The target is a YlxR family protein from a Chloroflexota bacterium: MRNRHIPQRSCVICGVKTSKRELVRIVMTPERECVVDDTGKRSGRGAYLCRRPGCWDAALKGGRLAAALRGRIEQGDRERLAAFAEGIRADAETAGTTA

The starting design is a 94-residue minibinder: GPDEGLSDEERYELFERIKRELMREYRRRFRRELGPRATEEDIDVALHMFQERFDDMYEEEGEYMDEEDMREYGERLFRSLVREFRRYLRRRAQ

The two are predicted to dock like this:
Amino acid sequence: MRNRHIPQRSCVICGVKTSKRELVRIVMTPERECVVDDTGKRSGRGAYLCRRPGCWDAALKGGRLAAALRGRIEQGDRERLAAFAEGIRADAETAGTTA
Amino acid sequence: GPDEGLSDEERYELFERIKRELMREYRRRFRRELGPRATEEDIDVALHMFQERFDDMYEEEGEYMDEEDMREYGERLFRSLVREFRRYLRRRAQ
Repeated sequence: MRNRHIPQRSCVICGVKTSKRELVRIVMTPERECVVDDTGKRSGRGAYLCRRPGCWDAALKGGRLAAALRGRIEQGDRERLAAFAEGIRADAETAGTTA
Repeated sequence: GPDEGLSDEERYELFERIKRELMREYRRRFRRELGPRATEEDIDVALHMFQERFDDMYEEEGEYMDEEDMREYGERLFRSLVREFRRYLRRRAQ
């Protein structure tokens, strides 16, 4: 059972605080690659986003994700993150959920 | 099993105290042990990774750990990160 006695993470866009299992970890590696981290164990500074398409849209349009990661997101990495976000949107649409 | 002498809240407070102490200690030790090529940014990233992985440990296993278990885990995690960053720094220098 999840409760308030465990460490929580927050979405860099909407600020929701929850367990890391509810969020997507994005990591800036020491080699300056910015990637989605499915394992939670990739080396580097992490930032978290919830699975709402609106949060992903905001993260990719603005500078808050890059600021949280303390690094510039190169265009190729940005394009791959946008592709991941398309999957987030598609999942939300089939589940009947929109953000 | 769980430490019957502490509530869940008391155990989390103990964890947070230990984490703060170790973070201060390990910042100093990272400076000494990562070598002359490590920048302050490298040290900040290593500490960030320590914090995240130490938090993960608590979420997954913390109710079964006393103070000594937490400190021992912290030391093993620290040594693992030193090895990880030394390998990274060697690759960066080549």

The site on the target combines loops, around H5 to P7, P30 and S43 to G44, with basic residues such as R9, R21, R25 and R45. The binder's second helix supplies most of the interface, with help from helices 1 and 3. Every structure and binding outcome here is a computational prediction, not a measurement. Each trial mutates the template, meaning the best design so far.

## Trial 1: E52N

Q: Consider E52N, in helix 2. The glutamate forms a salt bridge with target R25 and a hydrogen bond with target Y48. Does the mutation raise, lower, or preserve predicted binding?

A: Lowers it. The variant has no reliable placement on the target. Asparagine is shorter and neutral, so it probably cannot replace the pairing with R25.

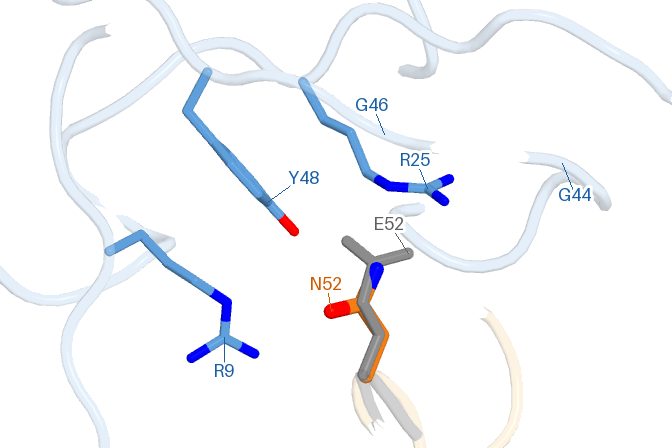
E52N overlaid on the template's pose near target R9, R25 and Y48, with the old side chain gray, the new one orange and target residues blue. In every panel, a dashed line is a polar contact in that particular model; only those that persist from model to model count as bonds in the text.

## Trial 2: M49N

Q: M49, in helix 2, rests against target S43 and G44. How's predicted binding affected by M49N?

A: It isn't, really, so the template stays. N49 still touches S43 and hydrogen-bonds to the G44 backbone, while binder R53 and F85 settle against target K41 and S43, respectively. The polar contact may offset the lost bulk.

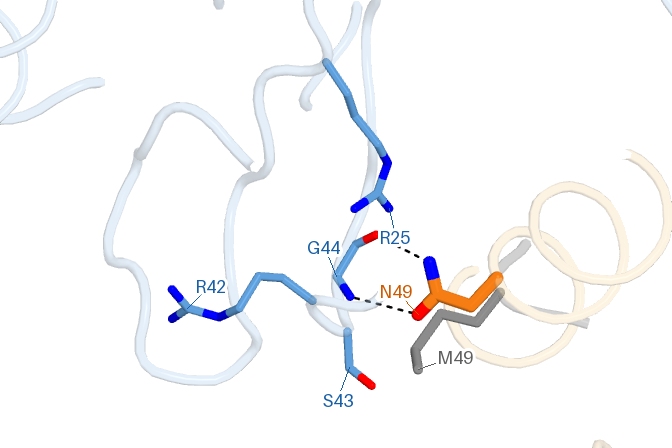
M49N beside target R42, S43 and G44.

## Trial 3: D55H

Q: D55, in helix 2, lies against target P7. Is D55H a predicted improvement over the template?

A: No, it's a step backward, and the binding geometry becomes uncertain. Histidine may crowd the proline, and it removes a negative charge near target R9.

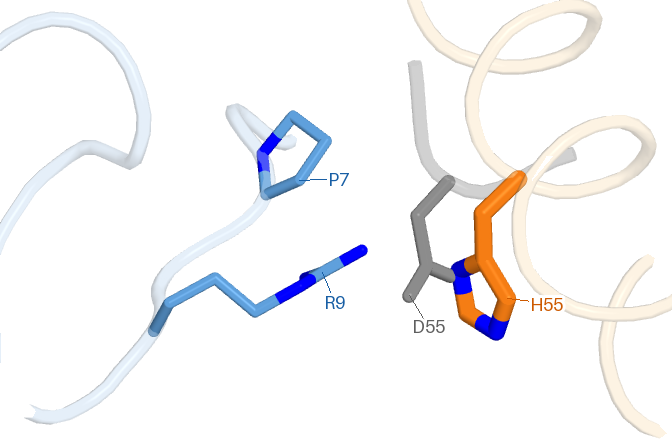
D55H beside target P7 and R9.

## Trial 4: E52F

Q: Consider E52F, which puts an aromatic ring where glutamate meets target R25 and Y48. Does modelled binding rise, fall, or hold?

A: It falls, with no convincing docked arrangement. Phenylalanine can supply neither the salt bridge nor the hydrogen bond, and likely fits this polar spot poorly.

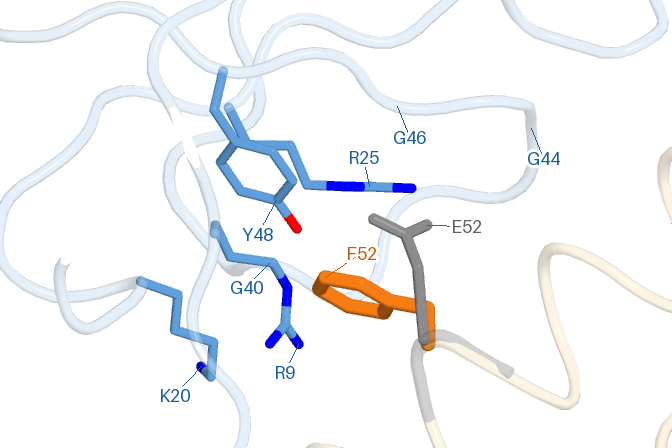
E52F overlaid on the template's pose, among target R9, R25 and Y48.

## Trial 5: E52S

Q: How's predicted binding affected by E52S, which offers target R25 and Y48 a small hydroxyl in place of the carboxylate?

A: Negatively. Again the complex is poorly defined. With amide, aromatic and hydroxyl replacements all falling short, the position seems to need glutamate's charge, its reach, or both.

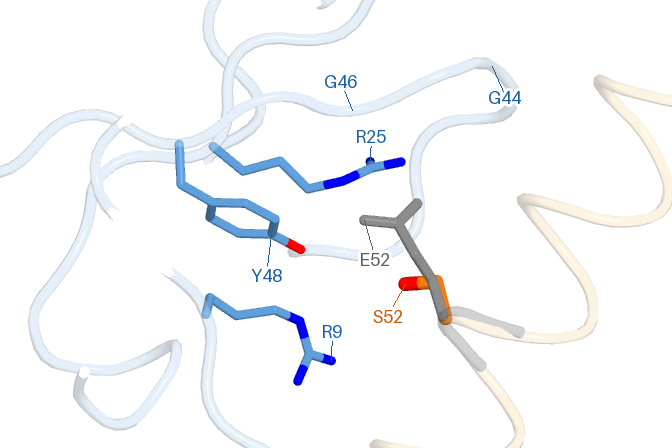
E52S overlaid on the template's pose, near target R25, G46 and Y48.

## Trial 6: Y88D

Q: Y88, in helix 3, leans on target P30 and E31 and hydrogen-bonds to the P30 backbone. Is Y88D expected to improve on the template?

A: No, it's a step backward, leaving the binder's position in doubt. Aspartate lacks the ring's surface and reach, and may also repel E31.

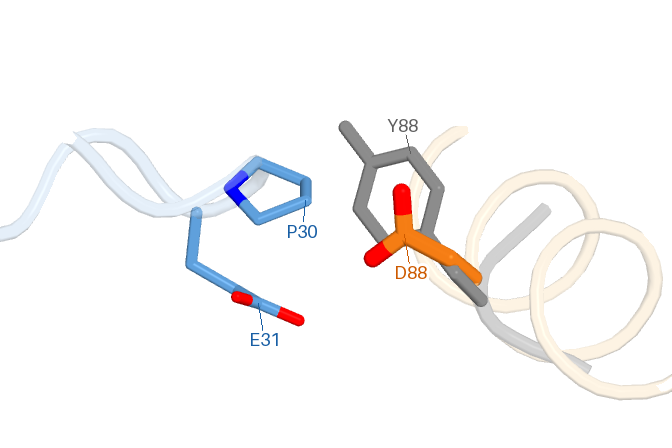
Y88D overlaid on the template's pose, beside target P30 and E31.

## Trial 7: E59D

Q: Consider E59D, which shortens a helix 2 acid that touches target I6 and pairs with target R21. Does it raise, lower, or preserve predicted binding?

A: Preserves it, and the template keeps E59. D59 instead engages target R4 through a salt bridge and a backbone hydrogen bond. Binder D8 and E63 also pick up R4, and D8 bonds to the target's H5 backbone. One arginine partner apparently substitutes for another.

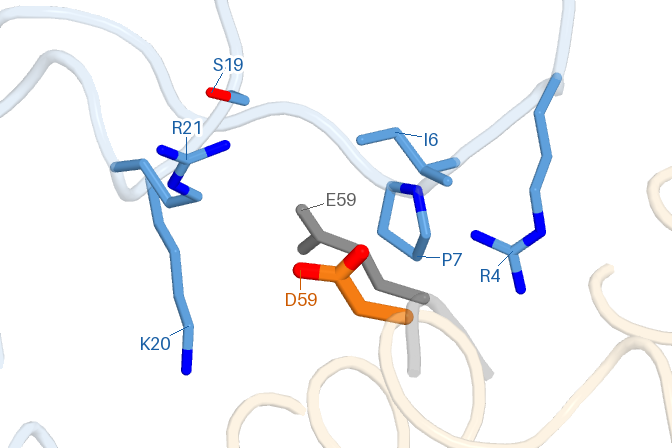
E59D with target R4, I6 and R21.

## Trial 8: Y88R

Q: How's computed binding affected by Y88R, replacing the tyrosine that sits on target P30 and E31?

A: Negatively. Arginine could in principle pair with E31, but no dependable pose emerges. Since both charges fare worse here, the ring's fit against proline or its hydroxyl's hydrogen bond probably matters more.

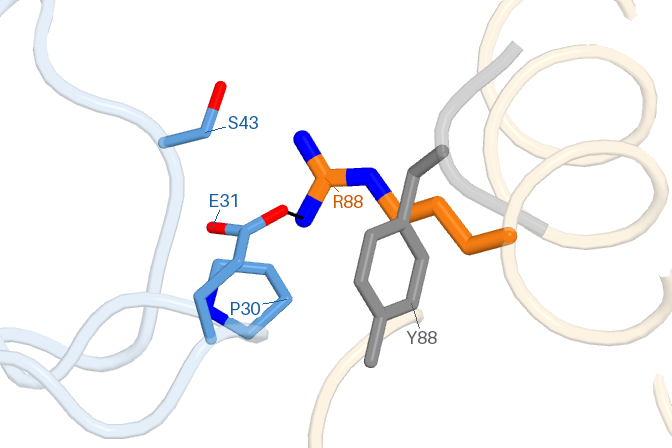
Y88R near target P30, E31 and S43.

## Trial 9: F15Y

Q: F15, in helix 1, presses against target P7. Is F15Y a predicted improvement over the template?

A: No, it's on par, and isn't kept. Y15 only grazes P7, while binder E41 gains a salt bridge with target R32. The changes may balance, or this proline contact may contribute little.

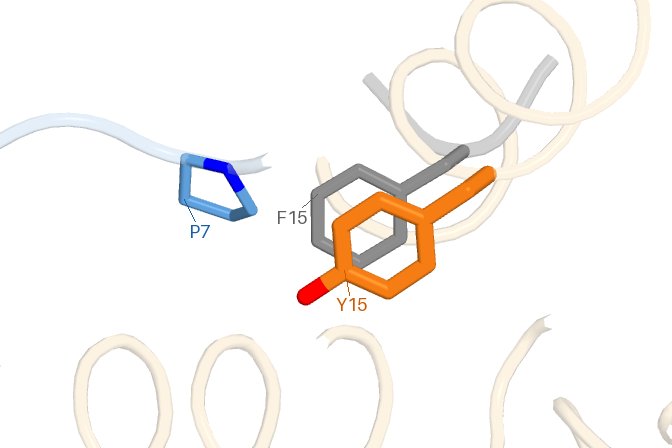
F15Y beside target P7.

## Trial 10: M49K

Q: Consider M49K, at the methionine lying along target S43 and G44. Does it raise, lower, or preserve modelled binding?

A: Lowers it, and the binder can't be placed with confidence. Asparagine is tolerated here, so polarity alone is an unlikely culprit. More plausibly, positive charge is unwelcome beside this basic stretch of the target.

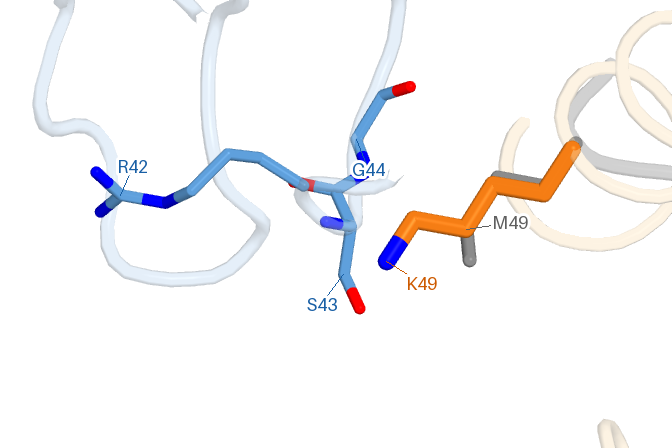
M49K overlaid on the template's pose, by target R42, S43 and G44.

## Trial 11: V45T

Q: Binder V45, in helix 2, touches target G44. How's predicted binding affected by V45T?

A: Positively, by a wide margin, and this variant becomes the template. T45 nestles against target R45 and hydrogen-bonds to it. Binder D44 gains a salt bridge with that arginine, binder E41 meets target R70, and binder E52 bonds to the target's G46 backbone. In exchange, binder M49, R53 and D56 give up interactions with target S43, K41 and K20, respectively.

Threonine keeps valine's branched shape while swapping a methyl for a hydroxyl. That likely suits the arginine better and helps seat the surrounding helix.

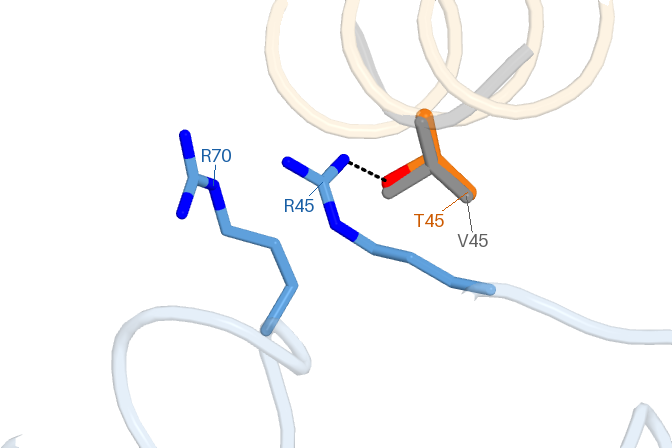
V45T with target R45 and R70, the previous binder overlaid on the new pose.

## Trial 12: E41K

Q: E41, in helix 2, now rests against target R70. Is E41K expected to improve on the new template?

A: No, it's a large step backward, with no trustworthy model of the complex. Reversing the charge probably turns attraction to R70 into repulsion.

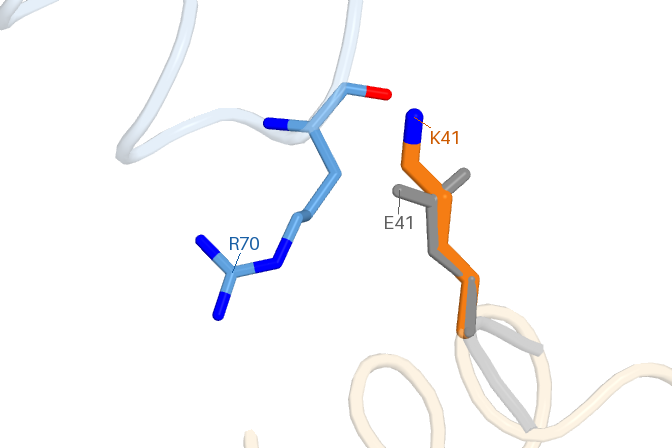
E41K overlaid on the template's pose, beside target R70.

## Trial 13: G5N

Q: Consider G5N, at a binder loop position with no consistent target contact. Does predicted binding rise, fall, or hold?

A: It holds, and the template is unchanged. N5 finds no lasting partner either, presumably because it lies outside the interface.

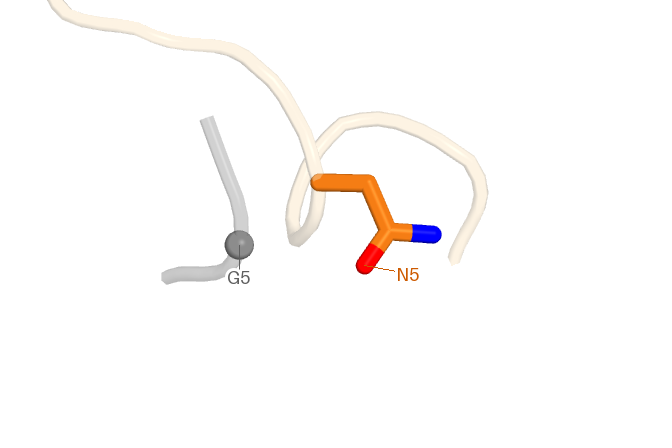
G5N, with no target residue close enough to show.

## Trial 14: E9R

Q: Binder E9, in helix 1, lies against target H5. How's modelled binding affected by E9R?

A: Positively, so E9R joins V45T in the template. The arginine still touches H5. Its neighbor D8 now contacts target R4 and hydrogen-bonds to both the backbone and side chain of H5. Meanwhile, binder R53 loses a hydrogen bond to target S43, and binder E59 and E60 lose salt bridges to target R9 and K20.

The benefit may be indirect, through a better-seated D8, though the contacts don't explain why arginine would cause that.

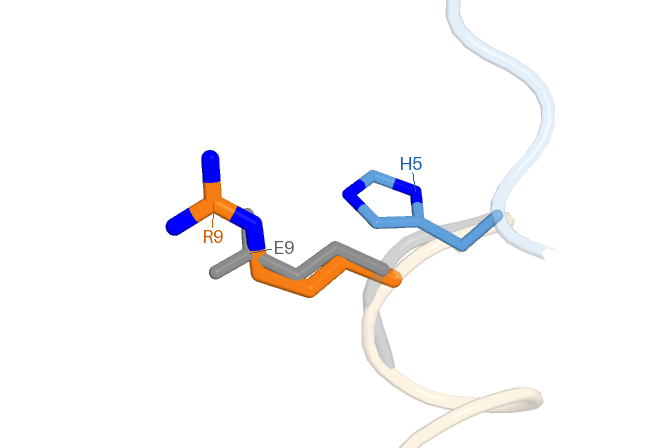
E9R beside target H5.

## Trial 15: D69Q

Q: D69, in helix 3, has no stable contact with the target. Is D69Q a predicted improvement over the template?

A: No, it's on par, so D69 stays. Q69 also remains clear of the target, which probably explains the tolerance. Binder R53 regains its hydrogen bond to target S43, without evident benefit.

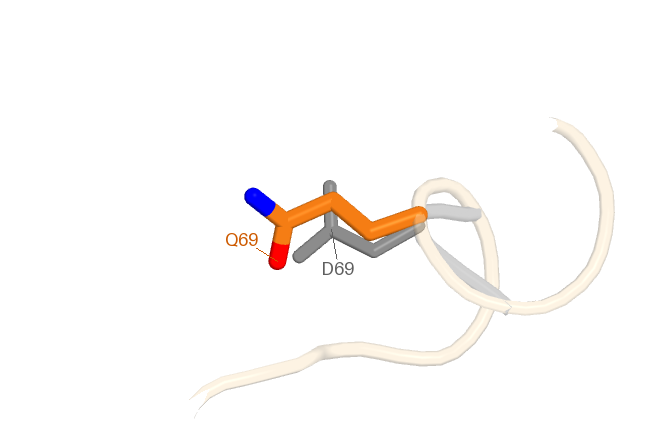
D69Q, with no target residue nearby to draw.

## Trial 16: R27F

Q: Consider R27F, replacing a helix 1 arginine that has no regular target partner. Does it raise, lower, or preserve computed binding?

A: Preserves it, and the mutation isn't adopted. F27 doesn't engage the target either, so the added hydrophobic surface likely has nothing to grip.

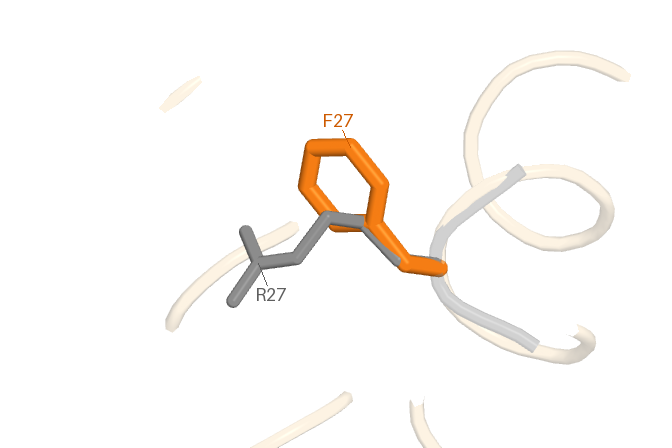
R27F, with no target residue within drawing range.

## What the target wants

The best design carries V45T+E9R and is predicted to bind far better than the start: GPDEGLSDRERYELFERIKRELMREYRRRFRRELGPRATEEDIDTALHMFQERFDDMYEEEGEYMDEEDMREYGERLFRSLVREFRRYLRRRAQ

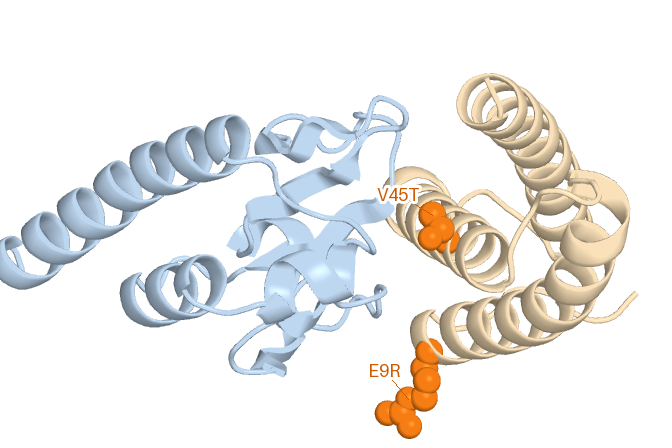
The final complex, with the target pale blue, the binder pale orange and the V45T+E9R side chains as orange spheres.

The predictions favor an acidic helix 2 facing the target's basic residues. Keep binder E52 for target R25 and Y48, D55 for target P7 and R9, and E41 for target R70. Binder D44, D56 and loop residue E63 add salt bridges, and H48 bonds to the target's G46 backbone, though these positions are untested. Position 59 accepts either acid. At position 45, threonine is strongly preferred to valine, probably because it can hydrogen-bond to target R45.

On the flanks, the models place aromatic rings against prolines: binder Y12, F15 and Y58 on target P7, and binder Y88 on target P30. Position 15 also accepts tyrosine. Beside target H5, they favor arginine over glutamate at binder position 9, so positive charge has to be judged locally.

The predictions argue against lysine at binder positions 41 and 49, though 49 tolerates neutral asparagine. They also disfavor removing the acids at 52 and 55, or trading Y88 for a charged residue. Mutations away from the interface, at 5, 27 and 69, leave predicted binding about where it is.